User: The target is an HNH/Endo VII superfamily nuclease toxins domain-containing protein from Bdelloidea, possibly just one domain of it: MSEKRWNTSYEPDSQGRINTESDTRKQAFHTAKYANDIPLSQASSRQYMVKDKNTNENLRQWEYTNTKGQKIDIREDRSKIYANGGTQNKHFNAGESGSKLNKQHHYYDTK

The starting minibinder has 67 residues: SLSDDEKFDLELELMDRFHDKLKKKGYSEEEVQRATYVLYKELEKVYTAEAMYRVFDEVARRYGVSD

The two are predicted to dock like this:
């Protein structure tokens, strides 16, 4: 028997954003899958590298088709420090394929 | 033994490789989903790269997609 466990932090805010925090990189990736209706056992349909325009580094991106038939991309992004001194921890961006992937951030190593 | 990150990265790579082999072989989407579930569960049980590759080969052979 398996019981679906919902974390209410997966609910979009008033601007459609979803932000989560996990202790580990694996937990964050699993949360990204869960938040987008992708079974953990599902392989990506594509995995490829995209170039970060700011750092010129290659970032890994996965594409899935979820259980609702939607195409979802997940991209791993690096930590950054904003001009105002704020920080953004390492995370996975997720969202509809072809979008900017800026509505979901699944952070890890946050403690 | 692999670190958690190393195992995670290898798991994702092997899952994607297996998926691609199944699709090239002509399995239906339902068959692919069932087969990838099998591989996922078997990979969960092992913690060295050697064991993960052995599991991959055994499952791939079961589905006719071994190298």
């Amino acid at each position: 028997m398996s019981e679906k466990r919902w974390n209410t932090s997966y609910e979009p805010d008033s601007q459609g954003r979803i932000n989560t925090e996990s202790d580990t990189r694996k937990q964050a990736f699993h949360t990204a899958k869960y938040a987008n209706d992708i079974p953990l056992s599902q392989a990506s349909s594509r995995q490829y590298m995209v170039k970060d325009k700011n750092t010129n580094e290659n970032l890994r991106q996965w594409e899935y088709t979820n259980t609702k038939g939607q195409k979802i991309d997940i991209r791993e992004d690096r930590s950054k420090i904003y001009a105002n001194g704020g920080t953004q921890n390492k995370h996975f961006n997720a969202g509809e394929s072809g979008s900017k992937l800026n509505k979901q951030h699944h952070y890890y190593d946050t403690k | 033994s692999l670190s958690d990150d190393e195992k995670f990265d290898l798991e994702l790579e092997l899952m994607d490789r297996f998926h691609d082999k199944l699709k090239k072989k002509g399995y239906s989407e339902e068959e692919v989903q069932r087969a990838t579930y099998v591989l996922y569960k078997e990979l969960e049980k092992v913690y060295t790269a050697e064991a993960m590759y052995r599991v991959f080969d055994e499952v791939a052979r079961r589905y006719g997609v071994s190298d």

Where do they meet?

Advisor: The binder's first helix lies against the target's helical residues Arg25, Lys26 and Phe29, strand residues Gln47 and Trp62, and loop residues Ala43 and Ser44. Its second helix meets the same target loop at Leu40 and Ser41. All structures and binding effects here are computed, with no experimental measurements behind them.

User: Binder Asp5, in the first helix, only grazes target Arg25. Does D5Y compromise binding relative to the starting design?

Advisor: Yes, it is predicted to compromise it severely. The mutant has no reliable pose, so the cause is unclear, though it may miss a negative charge near Arg25. The start remains the incumbent, the best design so far and the basis for the next mutant.

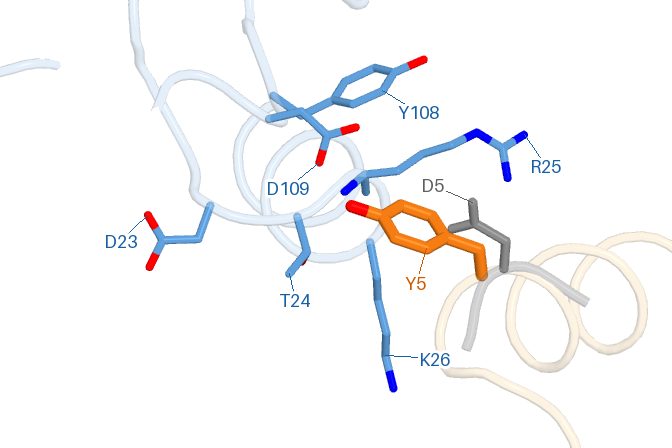
D5Y is overlaid on the incumbent's pose, with the old side chain gray, the new one orange and target residues, including Arg25 and Lys26, blue. These views use one predicted model apiece and draw its polar contacts as dashes; some don't hold up in repeat predictions, and the text doesn't count them.

User: In the first helix, Phe8 rests against target Arg25, Lys26 and Phe29, while Asp16 hydrogen-bonds to target Ser44 and Gln47. True or false: relative to the incumbent, F8K/D16M would favor binding.

Advisor: False; it is predicted to disfavor binding strongly, and no convincing complex emerges. Lysine brings positive charge to a basic patch, and methionine cannot replace aspartate's hydrogen bonds. Either change could be responsible.

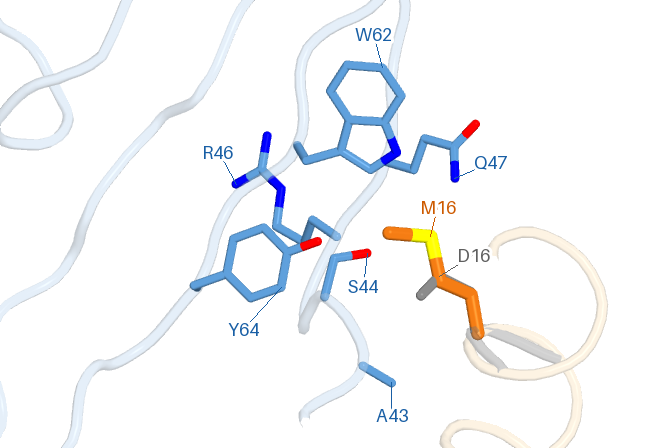
D16M is overlaid on the incumbent's pose near target Ser44, Gln47 and Trp62.

User: Binder Asp9 forms a salt bridge from the first helix to target Arg25. How does D9S affect recognition of the target?

Advisor: Predicted recognition suffers greatly, leaving the binder's placement uncertain. Serine is short and neutral, which suggests that the charge pairing matters.

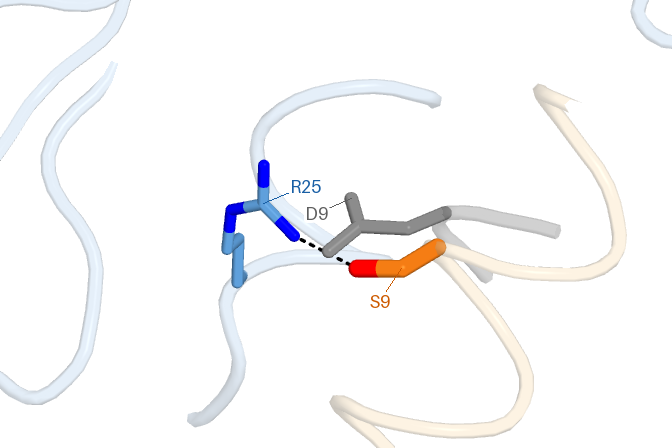
D9S is shown beside target Arg25.

User: Binder Leu12, midway along the first helix, nestles against target Phe29 and Trp62. Categorise L12E: affinity-enhancing, affinity-reducing or affinity-neutral.

Advisor: Strongly affinity-reducing, by prediction, with no dependable pose. Burying a carboxylate against these aromatic rings is probably costly.

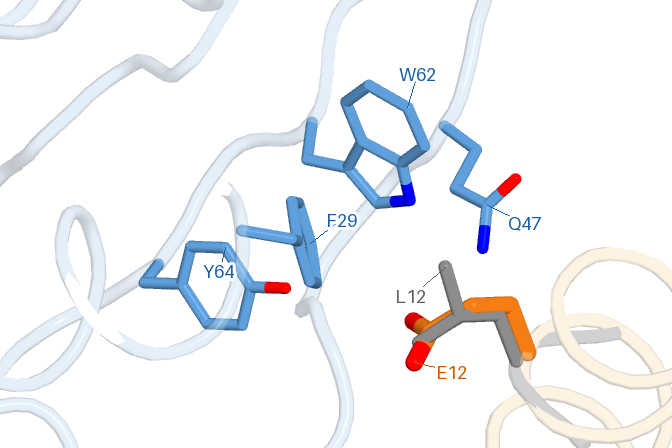
L12E is shown with target Phe29, Gln47, Trp62 and Tyr64.

User: Binder Tyr40, in the second helix, lies against target Leu40 and Ser41. Tell me what Y40S does to affinity.

Advisor: It lowers predicted affinity sharply. No trustworthy arrangement emerges, plausibly because serine is too small to cover the loop as the ring does.

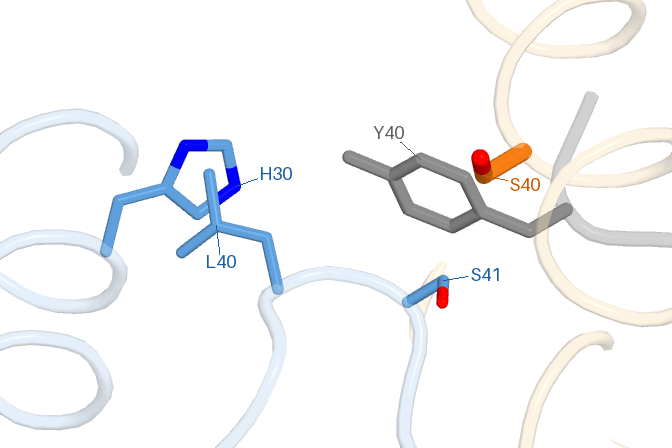
Y40S is shown with target His30, Leu40 and Ser41.

User: Val32 and Val38, in the binder's second helix, make no lasting target contact. Is the V32I/V38I mutant a better binder than the incumbent?

Advisor: No, they are predicted to be on par. Neither isoleucine engages the target steadily, which may explain the tolerance. A salt bridge appears between binder Glu44 and target Lys26 without evident benefit, and the starting design stays the incumbent.

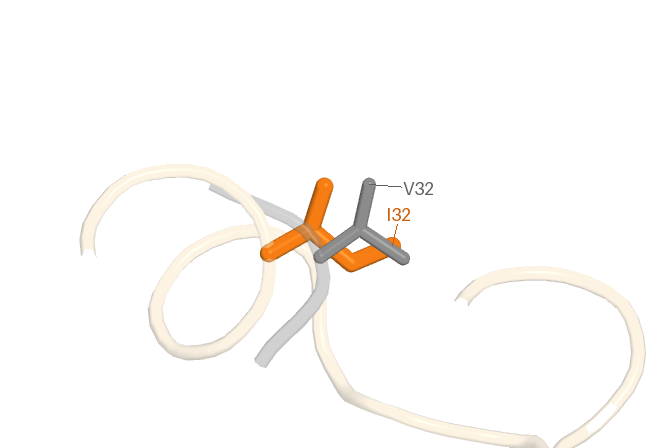
V32I is shown with no target residue close enough to draw.

User: Does L12M, replacing the binder leucine that touches target Phe29 and Trp62, compromise binding?

Advisor: Yes, the predicted loss is large, and the mutant cannot be placed reliably. Since methionine is also hydrophobic, this spot seems to need leucine's shape as well as its nonpolar character.

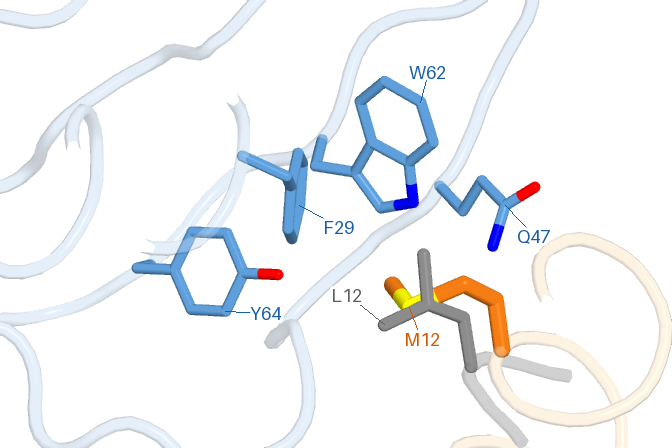
L12M is shown with target Phe29, Gln47, Trp62 and Tyr64.

User: Binder Phe8 leans on target Arg25, Lys26 and Phe29. True or false: F8E would favor binding.

Advisor: False; computed binding is far poorer, without a credible pose. Glutamate could in principle pair with the basic residues, but that apparently cannot replace the ring's packing.

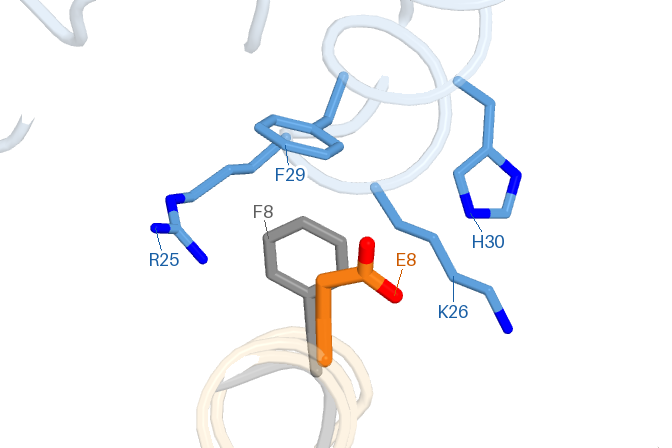
F8E is shown with target Arg25, Lys26, Phe29 and His30.

User: Binder Asp9 pairs with target Arg25, and Tyr37, in the second helix, touches target Ser41. Help me understand the effect of D9N/Y37F on recognition.

Advisor: Recognition is expected to suffer badly, and the binding geometry is unresolved. Asparagine keeps aspartate's size but loses its charge, so the result fits D9S. The missing Tyr37 hydroxyl may also contribute.

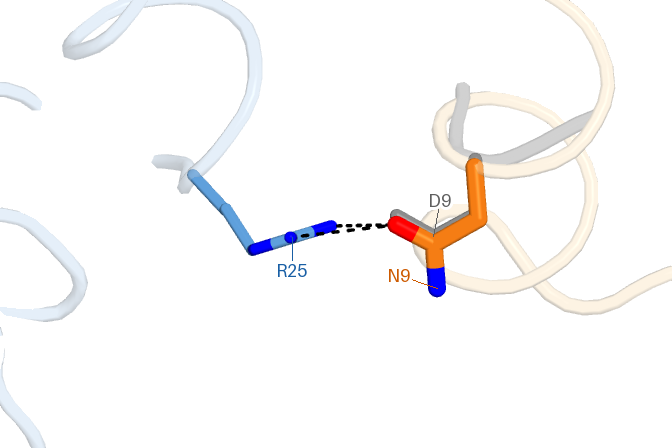
D9N is shown beside target Arg25.

User: Binder Asp9 bridges to target Arg25, and Asp16 hydrogen-bonds to target Ser44 and Gln47. Is D9G/D16L affinity-enhancing, affinity-reducing or affinity-neutral?

Advisor: Affinity-reducing, by a wide predicted margin, with no clear pose to inspect. Both carboxylates disappear and glycine can destabilise a helix, but these effects cannot be separated here.

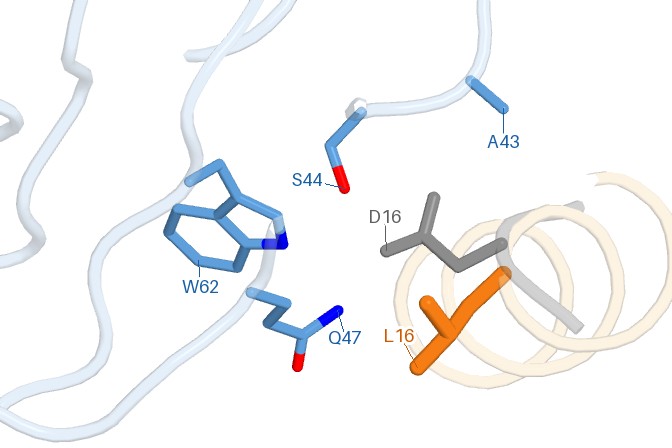
D16L is overlaid on the incumbent's pose near target Ala43, Ser44, Gln47 and Trp62.

User: Tell me what L12V does to affinity, given binder Leu12's contact with target Phe29 and Trp62.

Advisor: It lowers computed affinity steeply, and no reliable complex results. Valine may be too short to reach the rings. Together with glutamate and methionine, it points to a closely fitted leucine site.

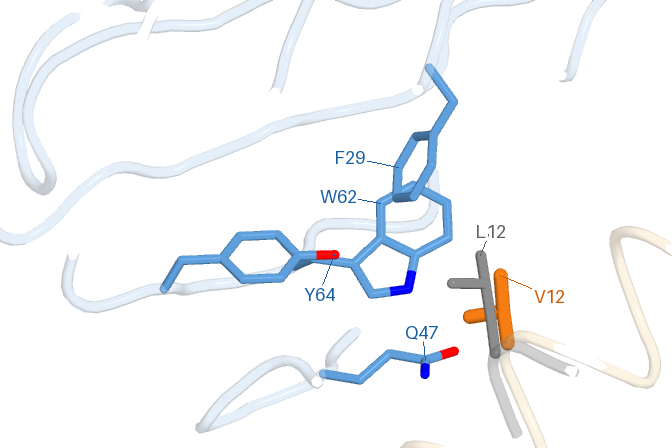
L12V is shown with target Phe29, Gln47, Trp62 and Tyr64.

User: Binder His19, further along the first helix, touches target Ala43. Is the H19R mutant a better binder than the incumbent?

Advisor: Yes, it is predicted to be the better binder. Arg19 keeps the Ala43 contact and also lies against target Ser45. No salt bridge appears, so longer reach is a likely explanation. This mutant becomes the incumbent.

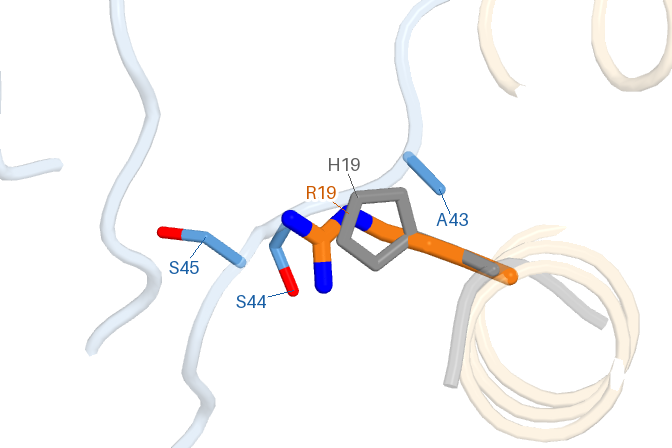
H19R is shown with target Ala43, Ser44 and Ser45.

User: Ser66 sits in a loop at the binder's C-terminal end, without persistent target contact. Does S66G compromise binding?

Advisor: No, predicted binding matches the incumbent's. Glycine makes no steady contact either, so the position probably contributes little. The change is not carried forward.

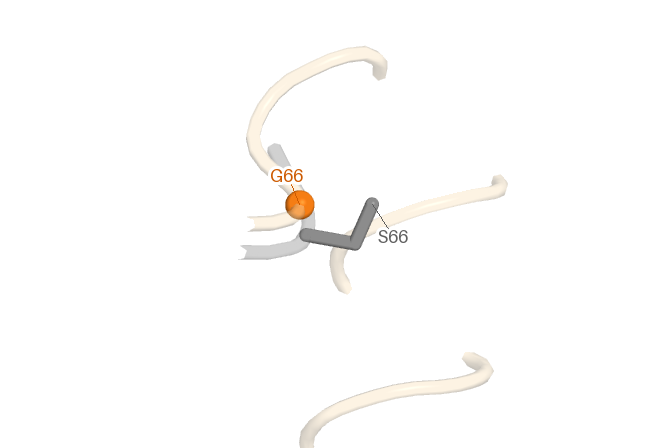
S66G is shown with no target residue near enough to draw.

User: Binder Phe8 sits against target Arg25, Lys26 and Phe29. True or false: F8W would favor binding.

Advisor: False; it is predicted to disfavor binding heavily. Trp8 keeps those partners and adds target Phe92. Binder Asp5 settles against target Arg25, while binder Met15 loses contact with target Ser41. These contacts do not readily explain so large a loss, though the bigger ring may shift the helix.

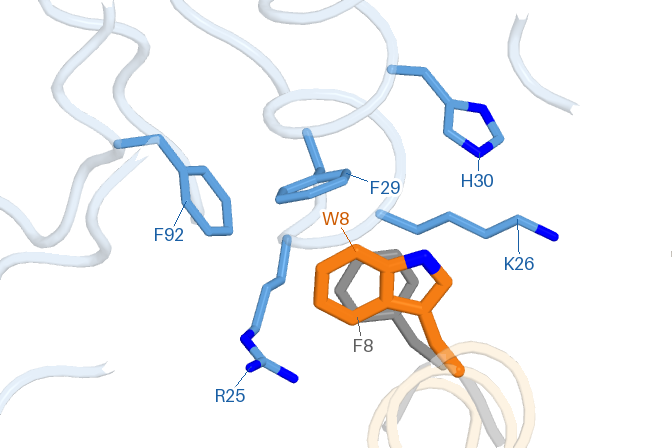
F8W is shown with target Arg25, Lys26, Phe29, His30 and Phe92.

User: Binder Asp4, early in the first helix, has no stable target contact, and Thr36, in the second, hydrogen-bonds to the backbone of target Ser41. How does D4E/T36Q affect recognition?

Advisor: Predicted recognition improves. Glu4 hydrogen-bonds to target Thr24 and rests against it and Lys26. Gln36 gives up the Ser41 bond and touches target Gln42, while binder Met15 loses its Ser41 contact. Longer side chains may help at both positions, but neither change can be credited alone. Both join H19R in the incumbent.

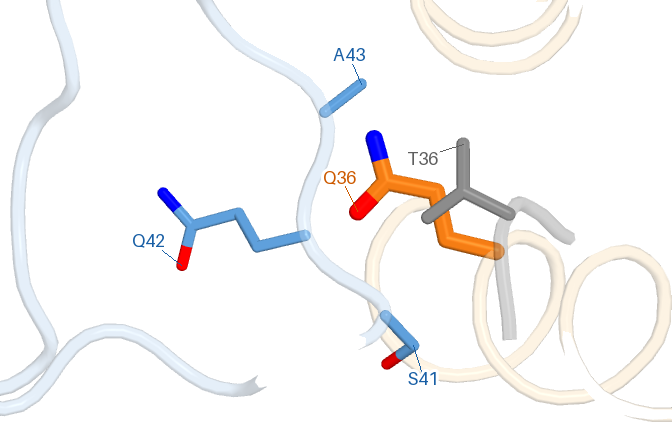
T36Q is shown with target Ser41, Gln42 and Ala43.

User: In this incumbent, Asp16 lies against target Ser44, hydrogen-bonding to its side chain and backbone. Categorise D16E by its effect on affinity.

Advisor: Affinity-enhancing, according to the prediction. Glu16 hydrogen-bonds to target Ser44 and to the side chain and backbone of Gln47, lying along the whole stretch through Ser45 and Arg46. Elsewhere, binder Phe8 gains target His30, binder Met15 meets target Ala43, and binder Gln36 bonds to that alanine's backbone. The extra methylene probably brings the carboxylate within better reach of the strand. D16E is carried forward.

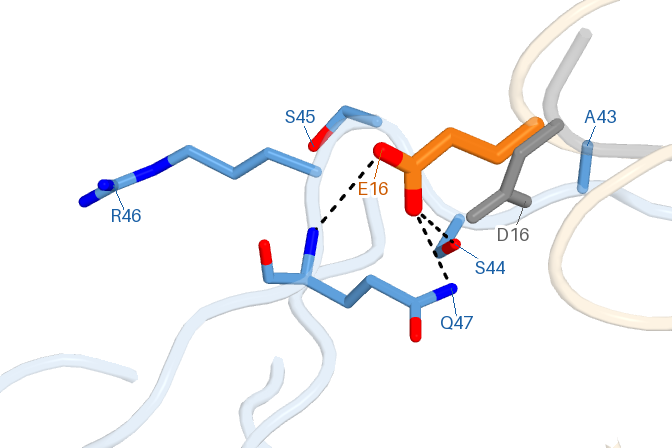
D16E is shown with target Ala43, Ser44, Ser45, Arg46 and Gln47.

User: Binder Phe8 now touches target Lys26, Phe29 and His30, and Leu12 still meets target Phe29 and Trp62. Tell me what F8Y/L12T does to affinity.

Advisor: It lowers modelled affinity drastically and leaves the pose in doubt. Both changes add a hydroxyl to a nonpolar face, and threonine is short like valine. Either could disturb the fit, and neither is kept.

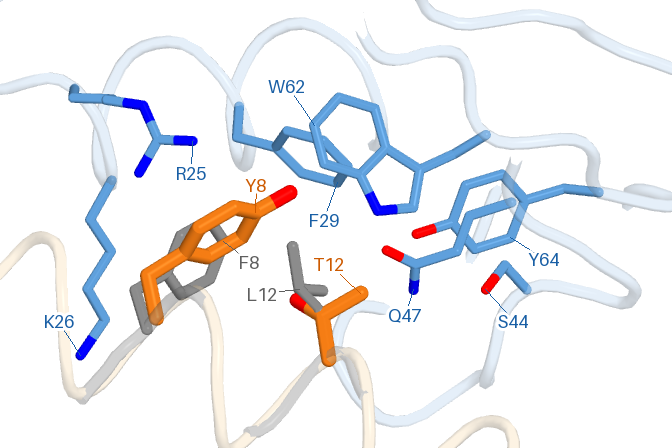
F8Y/L12T is overlaid on the incumbent's pose near target Lys26, Phe29 and Trp62.

User: Binder Phe8 contacts target Lys26, Phe29 and His30, while Arg19 contacts target Ala43 and Ser45. Is the F8S/R19H mutant a better binder than the incumbent?

Advisor: No, it is predicted to be far poorer, with no well-supported pose. Earlier designs dock with His19, so losing the Phe8 ring is the likelier main cause, although this pair does not isolate it.

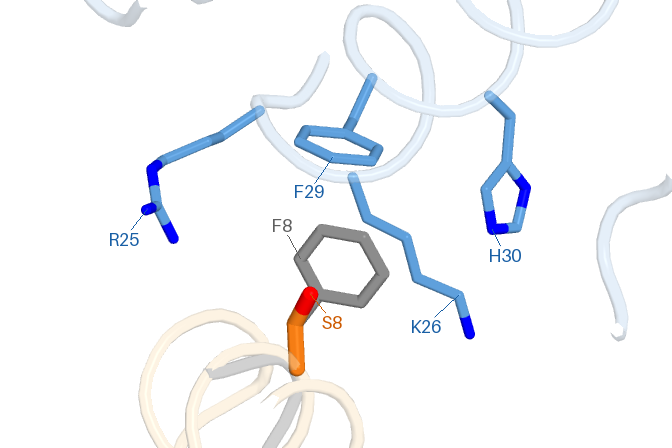
F8S is overlaid on the incumbent's pose near target Arg25, Lys26, Phe29 and His30.

User: Which design is best overall?

Advisor: The D4E/D16E/H19R/T36Q mutant, which has a confidently modelled interface and far better predicted binding than the start: SLSEDEKFDLELELMERFRDKLKKKGYSEEEVQRAQYVLYKELEKVYTAEAMYRVFDEVARRYGVSD

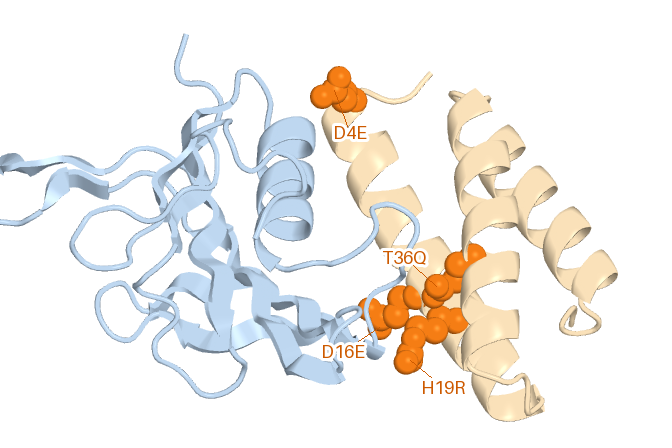
The whole final complex shows the target in pale blue, the binder in pale orange and the side chains that differ from the start as orange spheres.

User: What does this target want from a binder?

Advisor: The predictions favor a closely fitted nonpolar centre, with binder Phe8 against target Lys26, Phe29 and His30, and binder Leu12 against target Phe29 and Trp62. Beside it they favor an acidic binder Asp9 paired with target Arg25, and the ring of binder Tyr40 over target Leu40 and Ser41, with binder Tyr37 alongside.

Around that centre, they favor long polar side chains on the binder: Glu16 bonding to target Ser44 and Gln47, Arg19 reaching target Ser45, and, judged only as a pair, Glu4 at target Thr24 with Gln36 at target Gln42 and Ala43.

They argue against tyrosine at binder position 5, removing the charge at 9, shrinking 40 to serine, or putting charge at 8 or 12. Even hydrophobic substitutes at the centre, tryptophan at 8 and methionine or valine at 12, are predicted to weaken binding greatly.